Tuning an antibody against elongation factor P

The target is a Maritimibacter sp. protein listed as elongation factor P, possibly just one domain of it.

Target sequence: MRTILIANERYRTTAGSLAAVFALLAPGAALADRIDGAWCAPDGTQRVTIDGPEITLGSGTVVTGQYTRHEFLYTAPEGASDAGTEIYMRQLGEQDVDVYRDTDPPERWHRCQAVVS

The site spans several strands and their neighbouring loops, mixing aromatic, aliphatic and charged side chains. The binder is an antibody Fv, numbered sequentially along each chain.

Starting sequences: VH: DVQLQESGPSLVKPSQTLSLTCSVTGDSITRGAWSWIRKFPGNRLEYMGYVEFDGDIYYNPSLKSRISITRDTSKNQYYLDLNSVTTEDTATYYCANGIRLYWGQGTLVTVSA VL: DIVLTQSPATLSVTPGNSVSLSCRASQSVSQLLHWYQQKSHESPRLLIKFASTRASGIPSRFSGSGSGTDFTLSINSVETEDFGMYFCQQSLQDPTTFGGGTKLEIK

In silico complex, binder last:
Amino acid sequence: MRTILIANERYRTTAGSLAAVFALLAPGAALADRIDGAWCAPDGTQRVTIDGPEITLGSGTVVTGQYTRHEFLYTAPEGASDAGTEIYMRQLGEQDVDVYRDTDPPERWHRCQAVVS
Amino acid sequence: DVQLQESGPSLVKPSQTLSLTCSVTGDSITRGAWSWIRKFPGNRLEYMGYVEFDGDIYYNPSLKSRISITRDTSKNQYYLDLNSVTTEDTATYYCANGIRLYWGQGTLVTVSA
Amino acid sequence: DIVLTQSPATLSVTPGNSVSLSCRASQSVSQLLHWYQQKSHESPRLLIKFASTRASGIPSRFSGSGSGTDFTLSINSVETEDFGMYFCQQSLQDPTTFGGGTKLEIK
């Protein structure tokens, strides 16, 4: 049984324990299954990068959010055009995530890739 | 048009293992998350656990070591095993997809001697 | 666990009138609060996801509002097919939890 947990607090957890925190420090193969990494909007105008509980926005601003293996929740920071918006991200597979802004319908984002066109 | 269908016995004796199958059509269980939920007599709903696209599993602590969720991606099926049942496990069992967007029809499982 | 308290437990209404159903969370669930309808002998049907987004195929007379701890499901001009049980669900924290339900019945 594989268990990824952030044992308490603001995050959705899958079985609370300090072991989940240590799993977040695991080698890159475990991180490849996780929500960590760079995500790009389908229109190409937005990019975010998740690294554990920290998300780096396209502006370079770093925000601390609520992080689990396949989910991320954060509030858009002061100074952003969408300041105060709650953004919820739910990973659907290795390559895609649904992004919910406040109560709006989700937008499907994908992992950023080097584009050759 | 995702469809989920529960199957398994409708009667289980105390101390035995309750085993159910969820058969999924219209989507792959290798995407999103796939859940088991039960509704007790008296309308109380309890979330039992889920398996995610990458095989990651969550179990409700209230069920501890009694619950097991597994899957067979080649059959597009996932499974519930609940060990050591008592009459208090009598409920309608549902499989469900994602953020509860699609629920199966439900199957009543009665635990009695 | 996050406790969801629904009120009232039973709501009697004459068809054509409007009603509001309450769900209160014991701690903030942000926008991750969903509403279901369940009629006798049927599976739960998703009505509203993420506090206010109607699920596909749900009539516009259903609407949701709220964030954090206080949430409302509104039904404008109740129709006879609307009678049944209504449940709220939070998905922010595992285990996902449900409210105890509100029974909507004909007056």

Every structure and effect described here is predicted, not measured. Each mutant is made from and compared with the parent sequence, meaning the best design so far.

Does light-chain T53F bring about stronger binding than the parent sequence? No, predicted binding weakens sharply. The threonine hydrogen-bonds to the backbone of target Thr103, which a phenylalanine side chain cannot do. That loss may matter in this setting, but the mutant cannot be placed reliably, so the cause is uncertain.

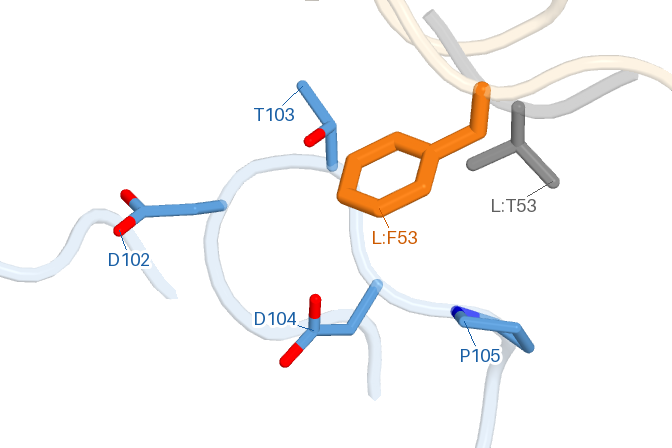
Light-chain T53F laid onto the parent's pose near target Asp102, Thr103 and Asp104, with the old side chain gray, the new one orange and target residues blue. Throughout, dashed lines are the polar contacts of just the one model drawn; a bond that most other predictions lack is treated as absent in the text.

Is binding worse or better with light-chain L92F? Better, as modelled. Leucine only grazes target Gln66 and Leu73, whereas phenylalanine rests against Gln66, probably through its greater reach. The binder also shifts: light-chain Gln31 meets target Glu86 and light-chain Thr53 meets target Asp102, while light-chain Leu32 leaves target Tyr88. The swap is kept.

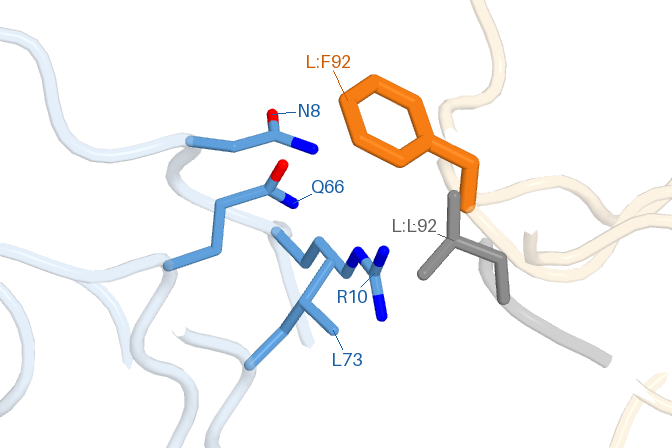
Light-chain L92F near target Gln66 and Leu73.

Heavy-chain G32L: good idea or bad idea for binding? Bad idea; predicted binding drops steeply. The glycine forms a backbone-to-backbone hydrogen bond with target Leu92. The mutant has no dependable pose, but so close an approach plausibly leaves no room for a bulky side chain.

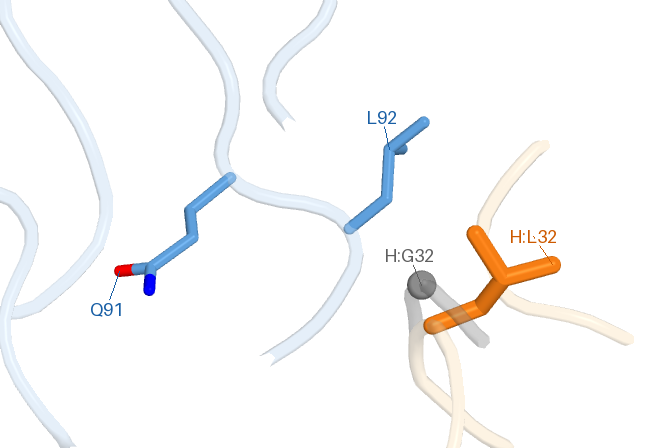
Heavy-chain G32L near target Gln91 and Leu92.

Is the light-chain F50A mutant predicted to bind more strongly? No, it appears to bind far more weakly. The phenylalanine lies against target Tyr88 and Tyr100. Alanine's methyl group presumably cannot replace this aromatic packing, and no convincing complex emerges.

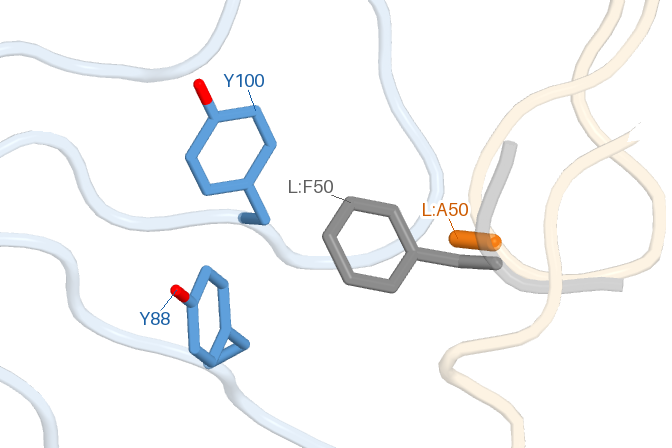
Light-chain F50A laid onto the parent's pose beside target Tyr88 and Tyr100.

Does heavy-chain R31Y + light-chain Q31F + light-chain T53F strengthen binding? Yes, stronger binding is predicted. Heavy-chain Arg31 forms a salt bridge with target Asp96 but sits near the like charge of target Arg108. Neutral tyrosine hydrogen-bonds to both and packs against target Leu92, Gly93 and Asp96. Light-chain Phe31 retains glutamine's contact with target Glu86 and adds Tyr88 and Tyr100. Light-chain Phe53 gives up a hydrogen bond, by now to the backbone of target Asp102, and spreads across Asp102, Thr103 and Asp104. The pose moves, returning light-chain Leu32 to target Tyr88.

All three swaps carry forward, though none can be credited alone. T53F, harmful by itself earlier, now belongs to an improved design, which suggests that its effect depends on its surroundings.

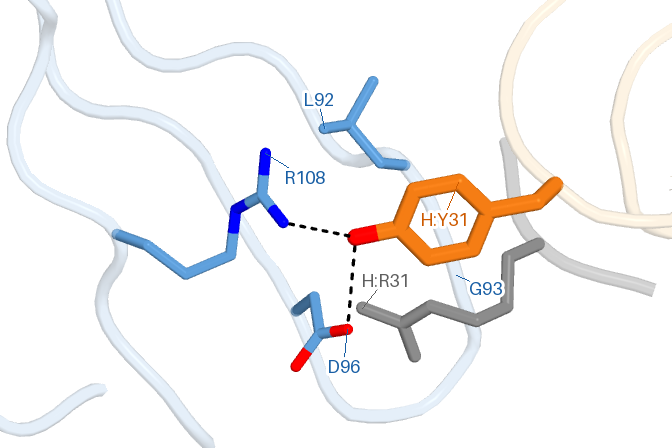
Heavy-chain R31Y near target Leu92, Gly93, Asp96 and Arg108.

Is binding worse or better with light-chain L32M? Worse, by prediction. Both side chains touch target Tyr88, but the binder moves and light-chain Phe31 loses target Tyr100. Branched leucine may hold this cluster together better than flexible methionine.

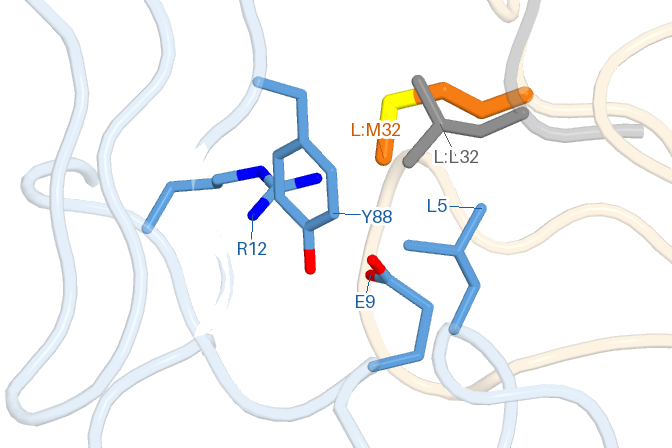
Light-chain L32M near target Leu5, Glu9, Arg12 and Tyr88, with the parent laid onto the new pose.

Light-chain F92Y: good idea or bad idea? Neither, really; computed binding holds steady. Tyrosine still packs against target Gln66 and Leu73 and adds a hydrogen bond to Gln66, but lacks the contacts phenylalanine now makes with target Met1 and Arg2. Gain and loss may cancel, and phenylalanine stays.

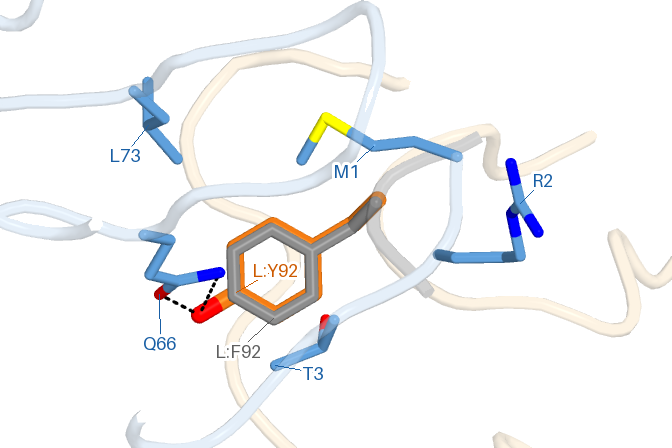
Light-chain F92Y near target Met1, Arg2, Gln66 and Leu73.

Is the heavy-chain E52T mutant predicted to bind more strongly? No, it appears much weaker. Threonine still touches target His70 but loses glutamate's salt bridge to target Arg90, and heavy-chain Asp56 slips off His70. The missing charge pair is the likeliest cause.

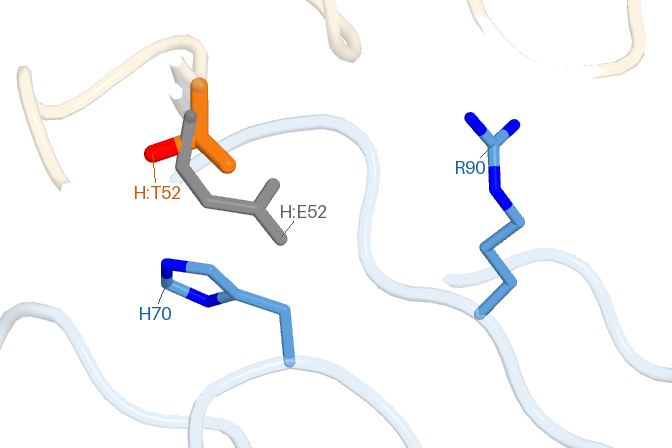
Heavy-chain E52T near target His70 and Arg90.

Does heavy-chain F53Q give stronger binding than the parent sequence? No, predicted binding weakens greatly. The phenylalanine covers target His70 and the stretch from Gln91 to Glu94. Polar, flexible glutamine probably cannot stand in for that broad, flat face, and the mutant's placement is unresolved.

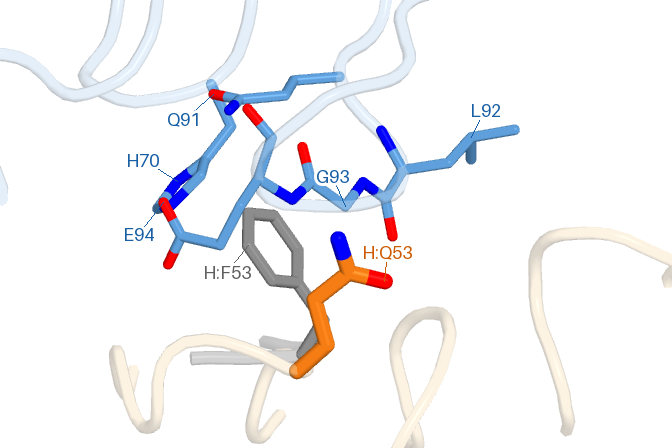
Heavy-chain F53Q laid onto the parent's pose beside target His70 and Gln91 through Glu94.

Is binding worse or better with light-chain F53V? Worse, as computed. The ring spans target Asp102, Thr103 and Asp104, whereas valine reaches only Thr103. Light-chain Ser52 picks up a contact with that threonine, apparently too little to make up for the lost coverage.

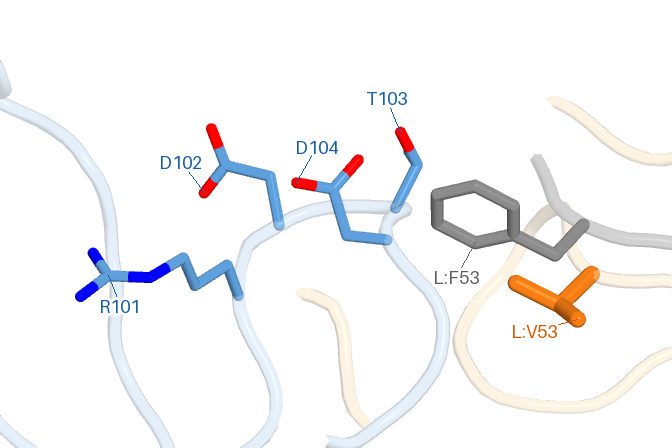
Light-chain F53V near target Asp102, Thr103 and Asp104.

Light-chain S28Y + F31M + F92H: good idea or bad idea? Neither; predicted binding is about level. Light-chain Tyr28 touches and hydrogen-bonds to target Glu86, where serine has no lasting contact. Light-chain Met31 keeps target Glu86 and Tyr88 but loses Tyr100, and light-chain His92 exchanges phenylalanine's packing for a hydrogen bond to target Gln66. Heavy-chain Glu52 also gains a hydrogen bond to target His70. These changes may offset one another, and none is kept.

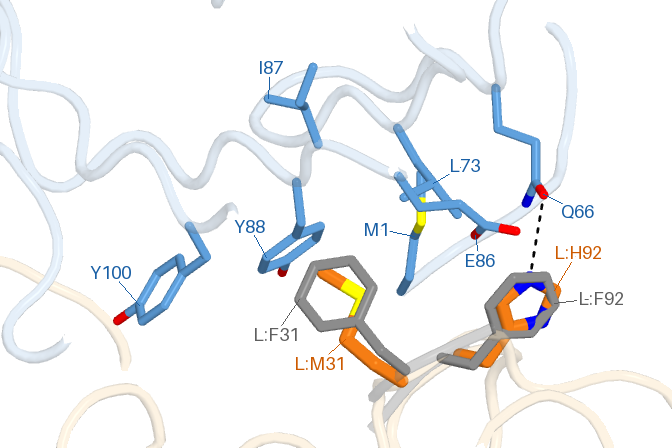
Light-chain F31M + F92H near target Gln66, Leu73, Glu86, Tyr88 and Tyr100.

Is heavy-chain Y31L + heavy-chain F53W + light-chain S30N predicted to bind more strongly? No, it appears weaker. Heavy-chain Leu31 merely brushes target Leu92 and Gly93, without tyrosine's hydrogen bonds to target Asp96 and Arg108. Heavy-chain Trp53 covers the same residues as phenylalanine. Light-chain Asn30 trades a hydrogen bond to target Glu86 for contact with target Leu73, while light-chain Phe31 gains Leu73 and loses target Tyr100. Removing the heavy-chain tyrosine is a plausible cause, but it is not tested alone.

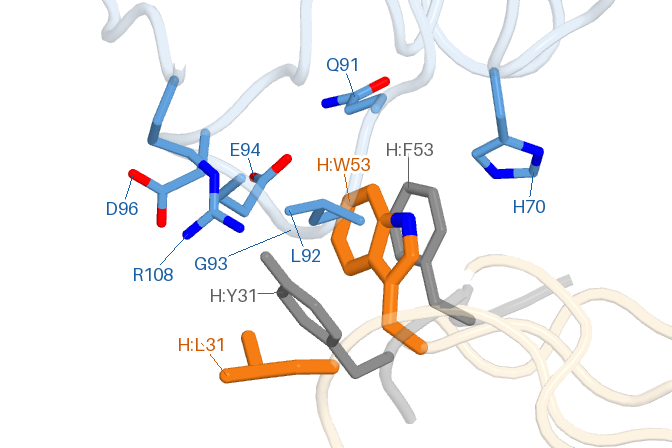
Heavy-chain Y31L + F53W near target His70, Leu92, Gly93, Asp96 and Arg108.

Does light-chain F92W bring about stronger binding? No, modelled binding weakens. Tryptophan keeps target Gln66 and Leu73 but loses Met1 and Arg2. Tyrosine loses those too without penalty, so the larger ring and the accompanying change of pose are likelier explanations.

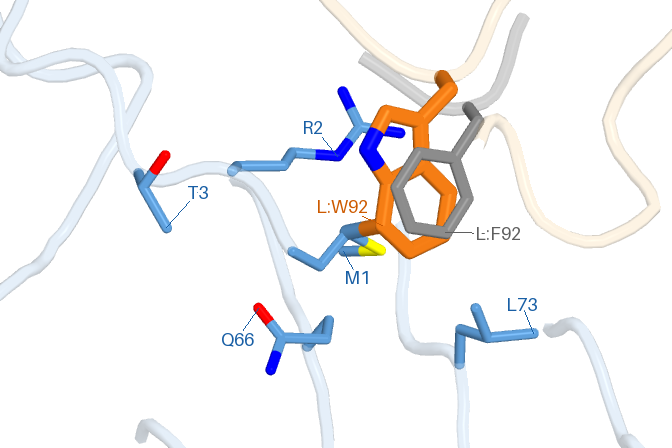
Light-chain F92W near target Met1, Arg2, Gln66 and Leu73.

Is binding worse or better with heavy-chain E52F? Worse, by prediction. As with threonine, the new side chain touches target His70, the salt bridge to target Arg90 disappears, and heavy-chain Asp56 loses His70. The drop is smaller, perhaps because a ring packs better, but both mutants point to a need for negative charge here.

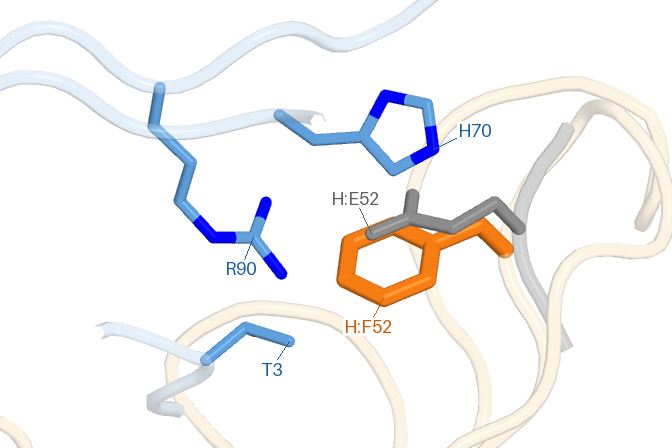
Heavy-chain E52F near target Thr3, His70 and Arg90.

Light-chain S30Y: good idea or bad idea? Good idea; predicted affinity rises. Serine hydrogen-bonds to target Glu86, whereas tyrosine, in an adjusted pose, lies against both Glu86 and Leu73. Covering more surface, including a hydrophobic leucine, seems to outweigh the lost bond. The swap joins the parent sequence.

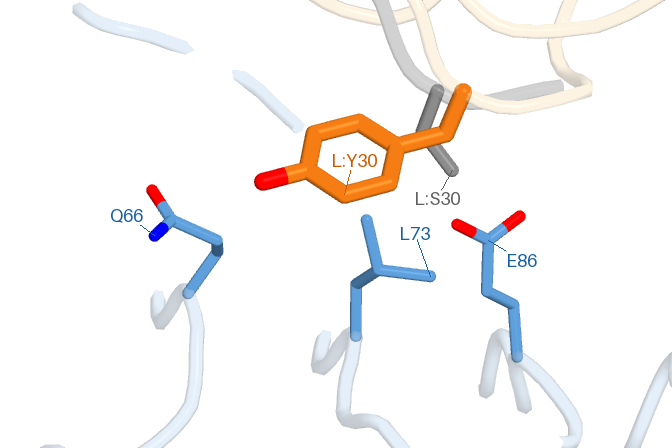
Light-chain S30Y near target Gln66, Leu73 and Glu86.

Is the heavy-chain D56W mutant predicted to bind more strongly? No, it appears comparable. Tryptophan forfeits the salt bridge to target Arg69 but still packs against Arg69 and His70, and reaches target Ala7 as the binder shifts. Added packing may repay the lost charge pair. Aspartate stays.

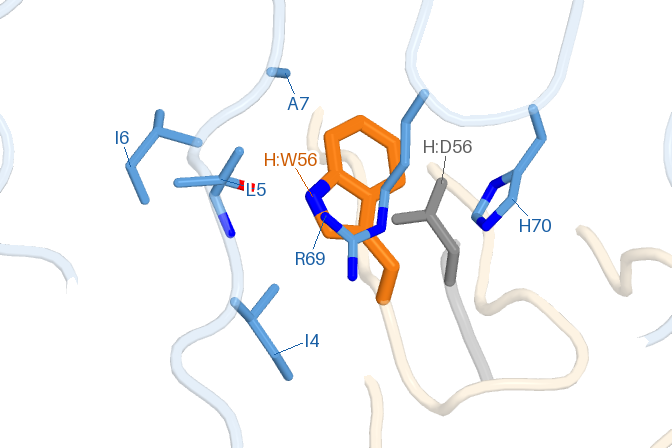
Heavy-chain D56W near target Ala7, Arg69 and His70.

The best design carries heavy-chain R31Y with light-chain S30Y + Q31F + T53F + L92F. It is predicted to bind far better than the start, with a confidently modelled interface.

Final sequences: VH: DVQLQESGPSLVKPSQTLSLTCSVTGDSITYGAWSWIRKFPGNRLEYMGYVEFDGDIYYNPSLKSRISITRDTSKNQYYLDLNSVTTEDTATYYCANGIRLYWGQGTLVTVSA VL: DIVLTQSPATLSVTPGNSVSLSCRASQSVYFLLHWYQQKSHESPRLLIKFASFRASGIPSRFSGSGSGTDFTLSINSVETEDFGMYFCQQSFQDPTTFGGGTKLEIK

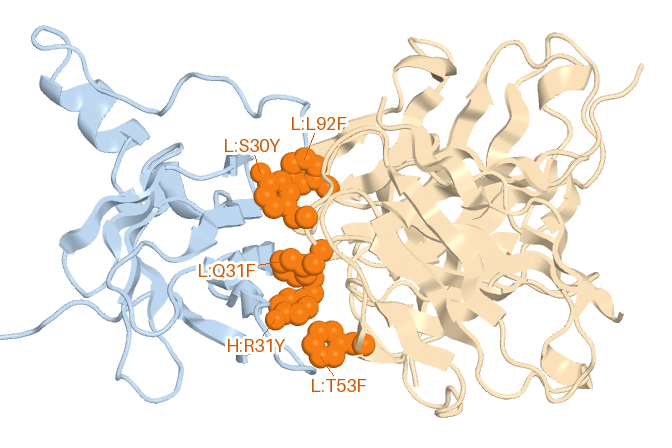
The final complex, with the target pale blue, the binder pale orange and side chains that differ from the start as orange spheres.

On the heavy chain, the predictions favor glycine at 32 against the backbone of target Leu92, glutamate at 52 opposite target Arg90, and an aromatic ring at 53 over target His70 and Gln91 to Gly93. Tyrosine at heavy-chain 31 seems to suit the target's Asp96 and Arg108, though that evidence comes from combined swaps. Heavy-chain 56 is more tolerant, accepting aspartate or tryptophan.

On the light chain, they favor broad aromatic packing: Phe31 and Phe50 on target Tyr88 and Tyr100, Tyr30 on target Leu73 and Glu86, and phenylalanine or tyrosine at 92 on target Gln66 and Leu73. Light-chain Leu32 is best retained, and light-chain Phe53 suits the target's Asp102 to Asp104 loop when its companion swaps are present. The predictions argue against replacing the rings at light-chain 50 or either chain's 53 with smaller side chains, removing the charge at heavy-chain 52, and adding too much bulk at heavy-chain 32 or light-chain 92.